Side-chain swaps in an antibody Fv against ribosomal protein mL53

The target was mL53, a protein of the large mitochondrial ribosomal subunit, from Chytridiomycetes. The sequence used may represent one domain of it.

Target: MLKYLDKIVVNFAPLSPKSRSARAFMQQLITDGNRVSNPKCNVVINMSDAVPKPFVEAFYTNKATLKLDTETLTAAEIAKDVNRLSKRLQLEEDIAQSG

Starting Fv: VH: QVQLVQSGAEVKKPGSSVKVSCKASGYKGTKFLIHWVRQAPGQGLEWIGYIVRKLGLLEYNQKFKDKATITADESTNTAYMELSSLRSEDTAVYYCARILVTSDYWGQGTLVTVSS VL: DIQMTQSPSTLSASVGDRVTITCSASSSVLLLHWYQQKPGKAPKLLIYTTYNLESGVPARFSGSGSGTEFTLTISSLQPDDFATYYCHQNFYPPWTFGQGTKVEVK

In silico complex, binder last:
């Protein structure tokens, strides 16, 4: 997940029902497997009762940014969207290496 | 330098089919990536789908899944798109392209004209 | 499906004019590109990933925006710039194009 990320930010109110998926997604991010894949990726977790809507923000090595309002997304859907550009960048790296 | 050369223009009757080819030259890799895009006369661009033969990837725009069949012949570095059950609405220029995040290469286009 | 809506559909301009074309996506997109197409030719990539100029593209072209709203600007229109311009997203399948903006001689 983290190979092509410079930074990922997860923002949520910790006790809000609206934050269920953001909280679950955060738990996936902090696994040893994800941390090892890119130790240089800056993972920022902001837990605050003042957060009105939970979100995830990803900053990619190609300077693109993705912001996901997570209230209506499952943790699996959040991970799928974050991985979508990473998979595209992996494919293009593989194509370039085949030349 | 990658070059994509498409087969020539086709005039077809309604109800028939057509197969457009797209041959890549100057391609040095084993991972062949081709997108298909159409443009009806005086209209914009529509993505049809893509194939990466080596990786087993084949995706269609749902709009075209019953109209178009995309294949590739790895031995000749040629992609194909077959259009079935042709109607006048299928009249368009059909492009093949290798589209990457930071660059692309397009074929010259193939005009398919469907007329009775 | 993500709909890409360009404004204006047609723009009449003179050489030297500043030209601005906007593209609006129905939901947030990460990969937004701009293409130029002249009659009888395949589309040509101008700008990839919002603001990065493709090799050989003149510096008078620039892109900006984020999320759902994006802009292509030509700072001083040249005779070679009369063409149709498309925005394109290839982040969420199906990949979609804007309907096009024709820039024509006034």
């Amino acid at each position: 997940m983290l190979k092509y990320l410079d930074k990922i930010v997860v923002n949520f109110a910790p006790l809000s029902p609206k934050s269920r998926s953001a909280r679950a997604f955060m738990q996936q991010l902090i696994t040893d497997g994800n941390r090892v894949s890119n130790p240089k990726c800056n993972v920022v977790i902001n837990m605050s009762d003042a957060v009105p809507k939970p979100f995830v923000e990803a900053f990619y090595t190609n300077k693109a940014t993705l912001k996901l309002d997570t209230e209506t997304l499952t943790a699996a859907e959040i991970a799928k969207d974050v991985n979508r550009l990473s998979k595209r960048l992996q494919l293009e790296e593989d194509i370039a290496q085949s030349g | 330098q990658v070059q994509l050369v498409q087969s020539g223009a086709e005039v077809k009757k309604p109800g028939s089919s057509v197969k457009v080819s797209c041959k890549a030259s100057g391609y040095k890799g084993t991972k062949f990536l081709i997108h298909w895009v159409r443009q009806a006369p005086g209209q914009g661009l529509e993505w049809i789908g893509y194939i990466v033969r080596k990786l087993g990837l084949l995706e269609y725009n749902q709009k075209f899944k019953d109209k178009a069949t995309i294949t590739a012949d790895e031995s000749t570095n040629t992609a194909y798109m077959e259009l079935s059950s042709l109607r006048s609405e299928d009249t368009a220029v059909y492009y093949c392209a290798r589209i990457l995040v930071t660059s692309d290469y397009w074929g010259q286009g193939t005009l398919v004209t469907v007329s009775s | 499906d993500i709909q890409m809506t360009q404004s204006p559909s047609t723009l009449s301009a003179s050489v030297g004019d500043r030209v601005t074309i906007t593209c609006s996506a129905s939901s947030s997109v990460l990969l937004l590109h701009w293409y130029q197409q002249k009659p009888g030719k395949a589309p040509k990539l101008l700008i990839y990933t919002t603001y990065n100029l493709e090799s050989g593209v003149p510096a008078r072209f620039s892109g900006s925006g984020s999320g759902t709203e994006f802009t292509l600007t030509i700072s001083s229109l040249q005779p070679d710039d009369f063409a149709t311009y498309y925005c394109h997203q290839n982040f969420y399948p199906p990949w979609t194009f804007g309907q096009g903006t024709k820039v024509e001689v006034k």

The site comprised the target's C-terminal helix (D81 to A96), the tail beyond it, and a neighbouring strand with its approach (N62 to L68). Binder residues are marked heavy or light and numbered sequentially along each chain; all others belong to the target. All structures and binding changes were computed, with outcomes reflecting how a model rated each mutant's interface rather than any measurement.

Each mutant carried one swap and was compared with the template, the best design up to that point. The first template was the starting Fv, which the model could not place reliably on the target.

1. Swapping N to R at light position 90, in CDR-L3, lowered predicted affinity. A small neutral amide became a long, positively charged side chain. Neither version had a dependable binding mode, so no contact could account for the drop.

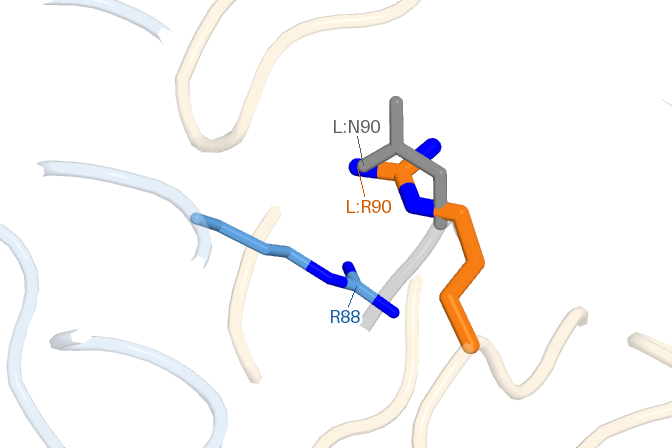
Light N to R at position 90 near target R88, with the old side chain in gray, the new one in orange and target residues in blue. Throughout, dashed lines are the polar contacts of just the one model drawn; the description keeps to bonds found in a majority of the models.

2. With N to L at light position 90, computed binding went down. Leucine is close to asparagine in size, but its side chain cannot hydrogen bond. The Fv's placement stayed uncertain, and the template kept light N90.

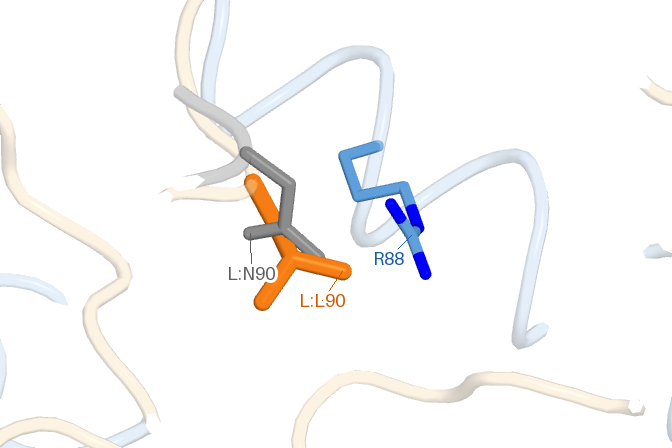
Light N to L at position 90, shown with target R88.

3. The swap of I to F at heavy position 99, in CDR-H3, ranked worse. It replaced a branched aliphatic side chain with a larger, flat ring. No reliable interface emerged to show why this was unfavorable.

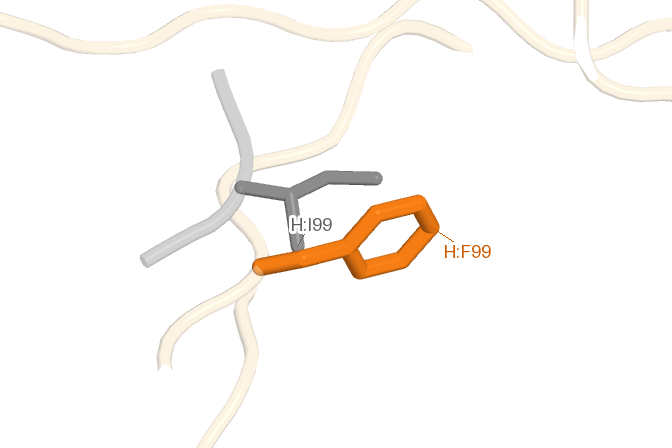
Heavy I to F at position 99, with no target residue near enough to draw.

4. N to Y at light position 90 was predicted to diminish binding, again without a settled orientation on the target. Charged, aliphatic and aromatic replacements had now all fallen below asparagine, suggesting that its compact polar side chain suited the position.

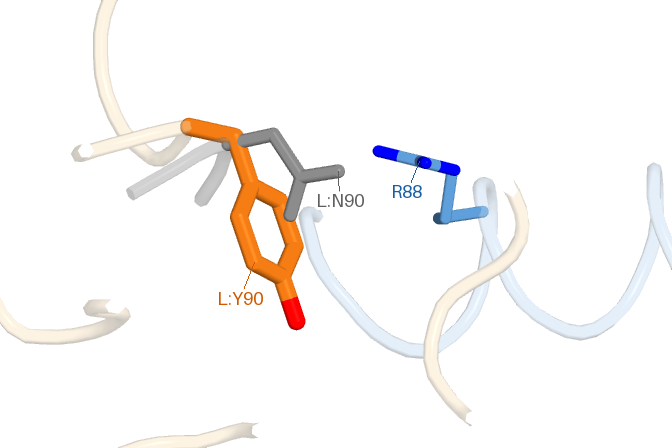
Light N to Y at position 90, alongside target R88.

5. Changing I to Y at heavy position 99 was expected to hurt binding. Like phenylalanine, the hydroxyl-bearing ring left the complex poorly defined, and isoleucine was retained.

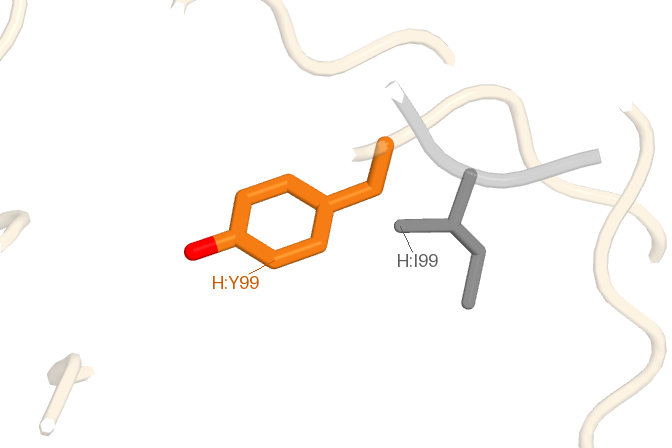
Heavy I to Y at position 99, with no target residue in drawing range.

6. T to F at light position 49, in CDR-L2, left predicted affinity about the same. The mutant did adopt a defined position, with the new ring resting against target N62 and A64 at the start of the strand. These contacts brought no clear advantage, and the swap was not kept.

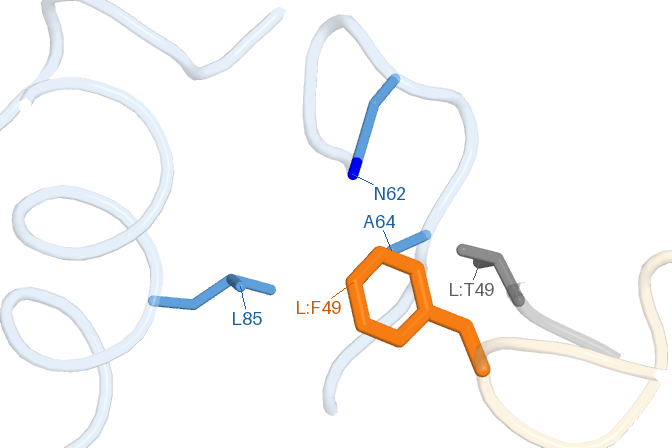
Light T to F at position 49, with target N62, A64 and L85.

7. Computed binding fell when L was swapped to R at light position 31, in CDR-L1. This put a charge where a hydrophobic side chain had been. Neither design docked convincingly, so the cause remained open.

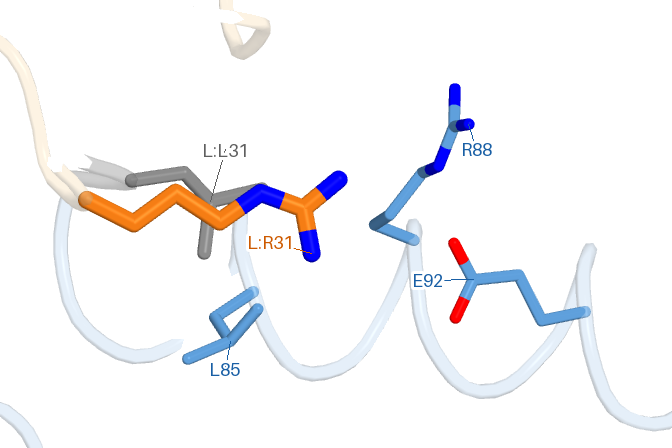
Light L to R at position 31 with target L85, R88 and E92, the old binder overlaid on the new pose.

8. The mutant with L to I at heavy position 55, in CDR-H2, ranked about level with the template. The swap moved a branch point while preserving size and hydrophobicity. The binding mode remained unresolved, and leucine stayed.

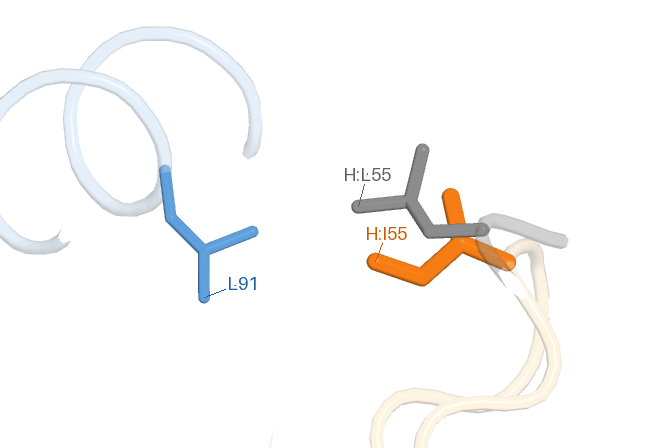
Heavy L to I at position 55, near target L91.

9. Y to E at light position 51, in CDR-L2, made little difference to computed binding. Trading an aromatic ring for a carboxylate was a large chemical change, but it produced no trustworthy interface and was not carried forward.

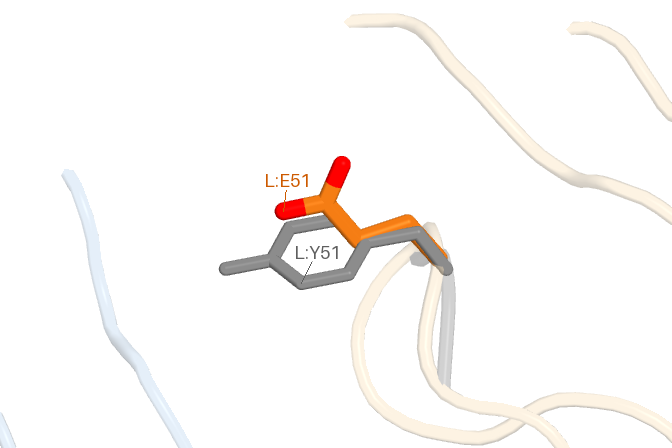
Light Y to E at position 51, the old binder overlaid on the new pose, with no target residue close enough to draw.

10. Predicted affinity was lower with I to W at heavy position 99, and the placement was still unreliable. Every aromatic tried here had ranked below isoleucine. Rings may have disturbed the base of CDR-H3, although no contact showed this.

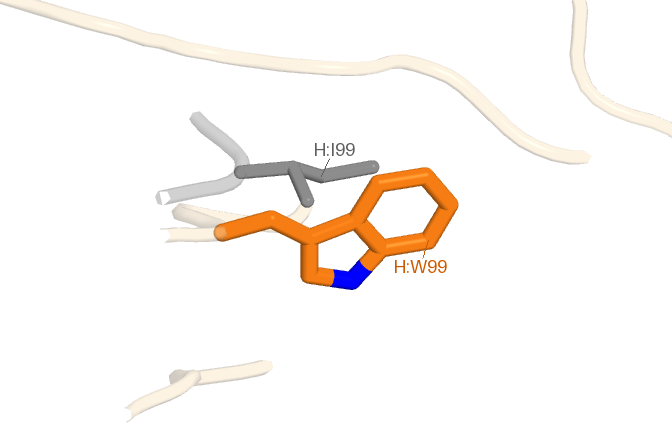
Heavy I to W at position 99, with no target residue close enough to appear.

11. Swapping Y to F at light position 92, in CDR-L3, was predicted to boost binding. The Fv, previously without a firm placement, now sat on the helix with light F92 against target R84. Only a hydroxyl had been removed, so a purely nonpolar ring may have fitted better along the arginine side chain. This mutant became the template.

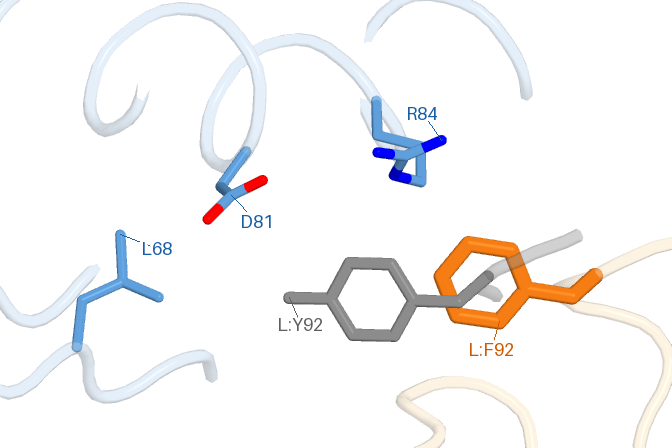
Light Y to F at position 92, with target L68, D81 and R84.

12. With V to L at heavy position 101, in CDR-H3, computed binding went up. Valine had touched target E92 and hydrogen bonded to it through the binder's backbone. Leucine preserved both interactions and also reached target R88 and L89. Its extra length probably let it cover more of the nonpolar surface along the helix. The swap joined light F92 in the template.

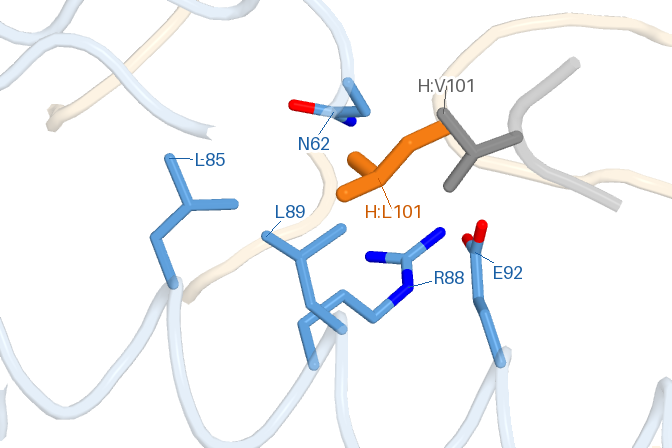
Heavy V to L at position 101, with target R88, L89 and E92 among the residues drawn.

13. L to Y at heavy position 101 ranked far worse. Leucine had lain against target R88, L89 and E92 while its backbone bonded to E92; with tyrosine, the model could no longer place the Fv with confidence. Taken with the valine result, this suggested room for a medium aliphatic side chain but not for a long, rigid ring with a polar tip.

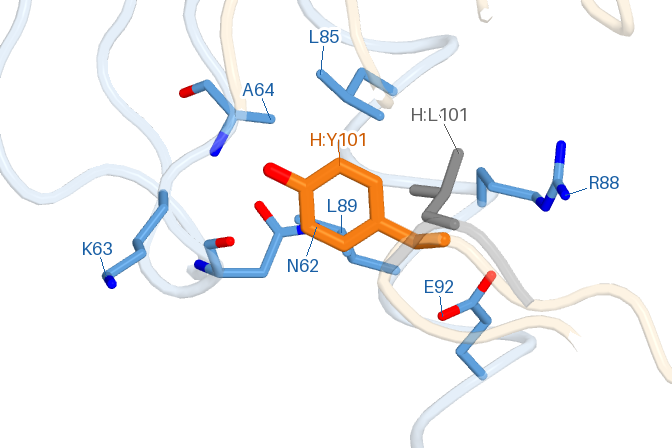
Heavy L to Y at position 101, the mutant overlaid on the earlier pose, with target residues including L85, R88, L89 and E92.

14. For F to L at light position 91, in CDR-L3, predicted affinity was much higher. Phenylalanine had leaned on target R84 and L85. Leucine instead contacted R88, and its backbone formed a hydrogen bond to R84. The smaller side chain may have let the loop settle into a better fit with these arginines. The gain came despite heavy L101 losing contact with target L89, and light L30 with target L66. This mutant became the template.

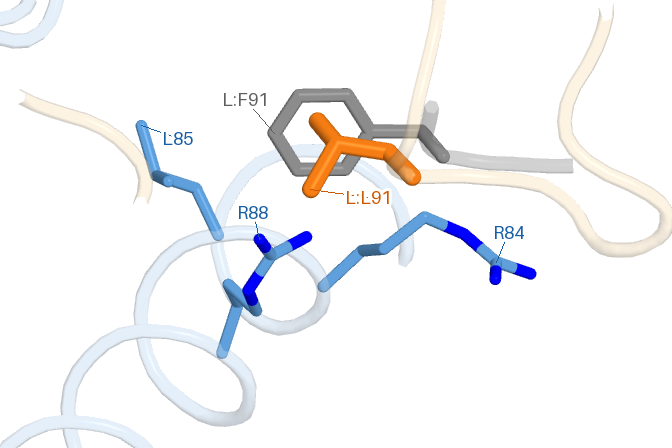
Light F to L at position 91, with target R84, L85 and R88.

15. N to D at light position 90 was predicted to diminish binding sharply. Asparagine had hydrogen bonded to target R88 through both its side chain and its backbone, whereas aspartate formed a salt bridge with it. Light L30 and L91 gained contact with target L85, but light L30 left D81 and R84, and heavy V52 left I95.

The charge pair therefore appeared to come at the cost of the wider fit. Arginine, leucine and tyrosine had also ranked below asparagine, albeit on an earlier template, which pointed to a preference for the small neutral amide.

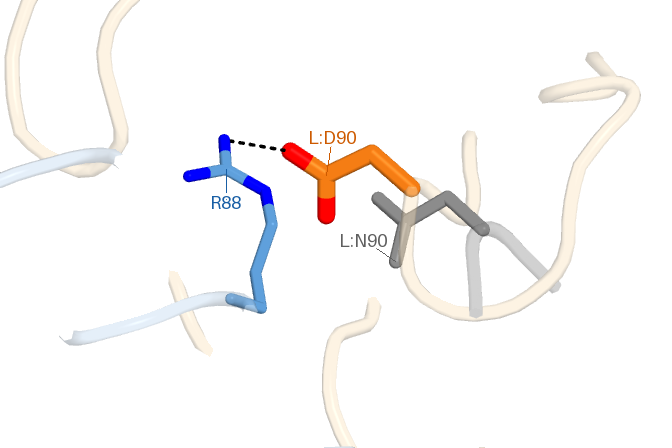
Light N to D at position 90, beside target R88.

16. Swapping N to L at light position 52, in CDR-L2, was expected to hurt binding. Asparagine had hydrogen bonded to the backbone of target K63, while leucine could only rest against that residue. Heavy L100 gained contact with target I95, and heavy L101 with L89, but these apparently did not offset the lost bond to the strand. The template kept asparagine.

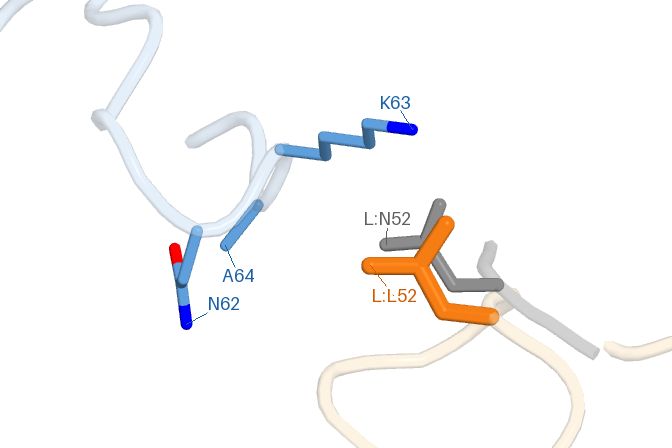
Light N to L at position 52, with target N62, K63 and A64.

17. Computed binding was essentially unchanged by T to G at heavy position 30, in CDR-H1. Threonine had sat against target A96, whereas glycine only grazed I95 through S98, and heavy K31 lost its contact with G99. These contacts at the helix end and tail seemed to contribute little. The swap was not adopted.

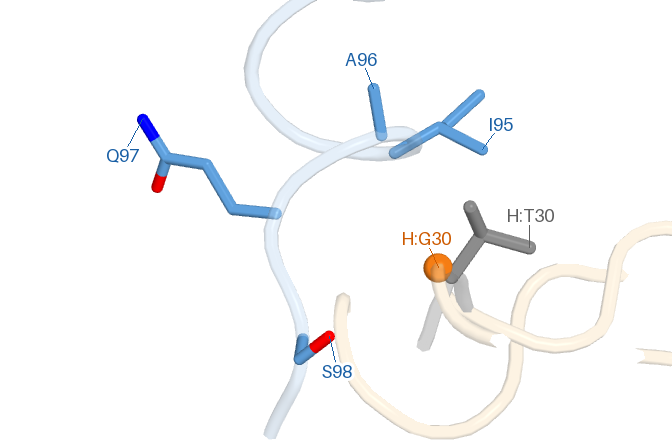
Heavy T to G at position 30, with target I95, A96, Q97 and S98.

18. D to S at heavy position 104, in CDR-H3, ranked about the same as the template. Neither side chain made a persistent contact with the target, which probably explained why removing the charge mattered little. Heavy L101 regained target L89 without a clear benefit, and aspartate was retained.

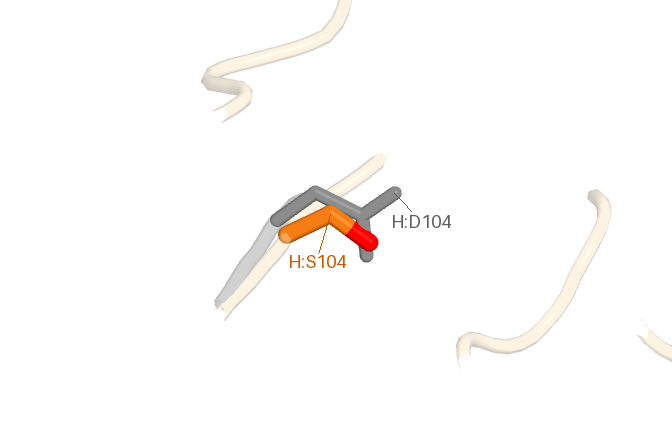
Heavy D to S at position 104, with no target residue near enough to show.

The best design was mutant 14, which combined Y to F at light position 92, V to L at heavy position 101 and F to L at light position 91. It ranked far better than the starting Fv, and its interface was predicted with confidence.

Final Fv: VH: QVQLVQSGAEVKKPGSSVKVSCKASGYKGTKFLIHWVRQAPGQGLEWIGYIVRKLGLLEYNQKFKDKATITADESTNTAYMELSSLRSEDTAVYYCARILLTSDYWGQGTLVTVSS VL: DIQMTQSPSTLSASVGDRVTITCSASSSVLLLHWYQQKPGKAPKLLIYTTYNLESGVPARFSGSGSGTEFTLTISSLQPDDFATYYCHQNLFPPWTFGQGTKVEVK

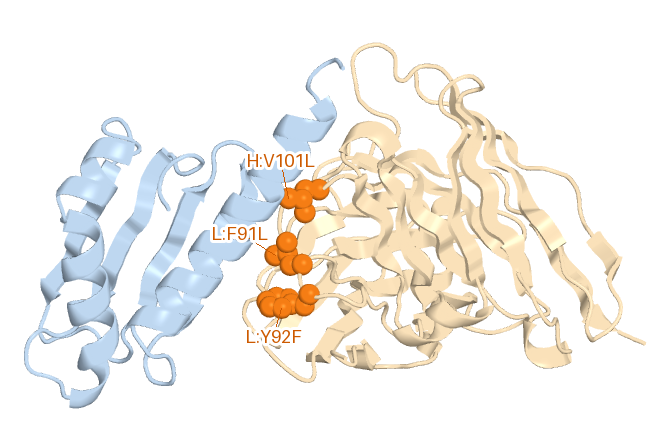
The final complex, with the target in pale blue, the binder in pale orange and side chains that differ from the start as orange spheres.

The predictions favored a binder that gripped the helix around target R84, R88 and E92 with neutral side chains and backbone hydrogen bonds. In CDR-L3, this meant asparagine at light 90 bonding to R88, leucine at light 91 contacting R88 while its backbone bonded to R84, and phenylalanine at light 92 against R84. In CDR-H3, it meant leucine at heavy 101, spanning R88 and E92. At the strand, a polar side chain at light 52, able to bond to the backbone of target K63, was preferred to leucine.

Other contacts extended the modelled interface, though their individual value was less well tested. Light L31 covered the nonpolar patch of target A64, L66 and L85, light L30 met D81 and R84, and light W95 lay against R88. Heavy K31 hydrogen bonded to the target backbone at D94, I95 and Q97, with heavy V52 against I95.

The predictions argued against aromatic rings at heavy 99, tyrosine at heavy 101, arginine at light 31 and every tested replacement of light N90, including the acid that paired with target R88. The swaps tried at heavy 30, 55 and 104 and light 49 and 51 made little difference. Overall, the predictions favored modest adjustments of shape along the helix over added charge or large rings.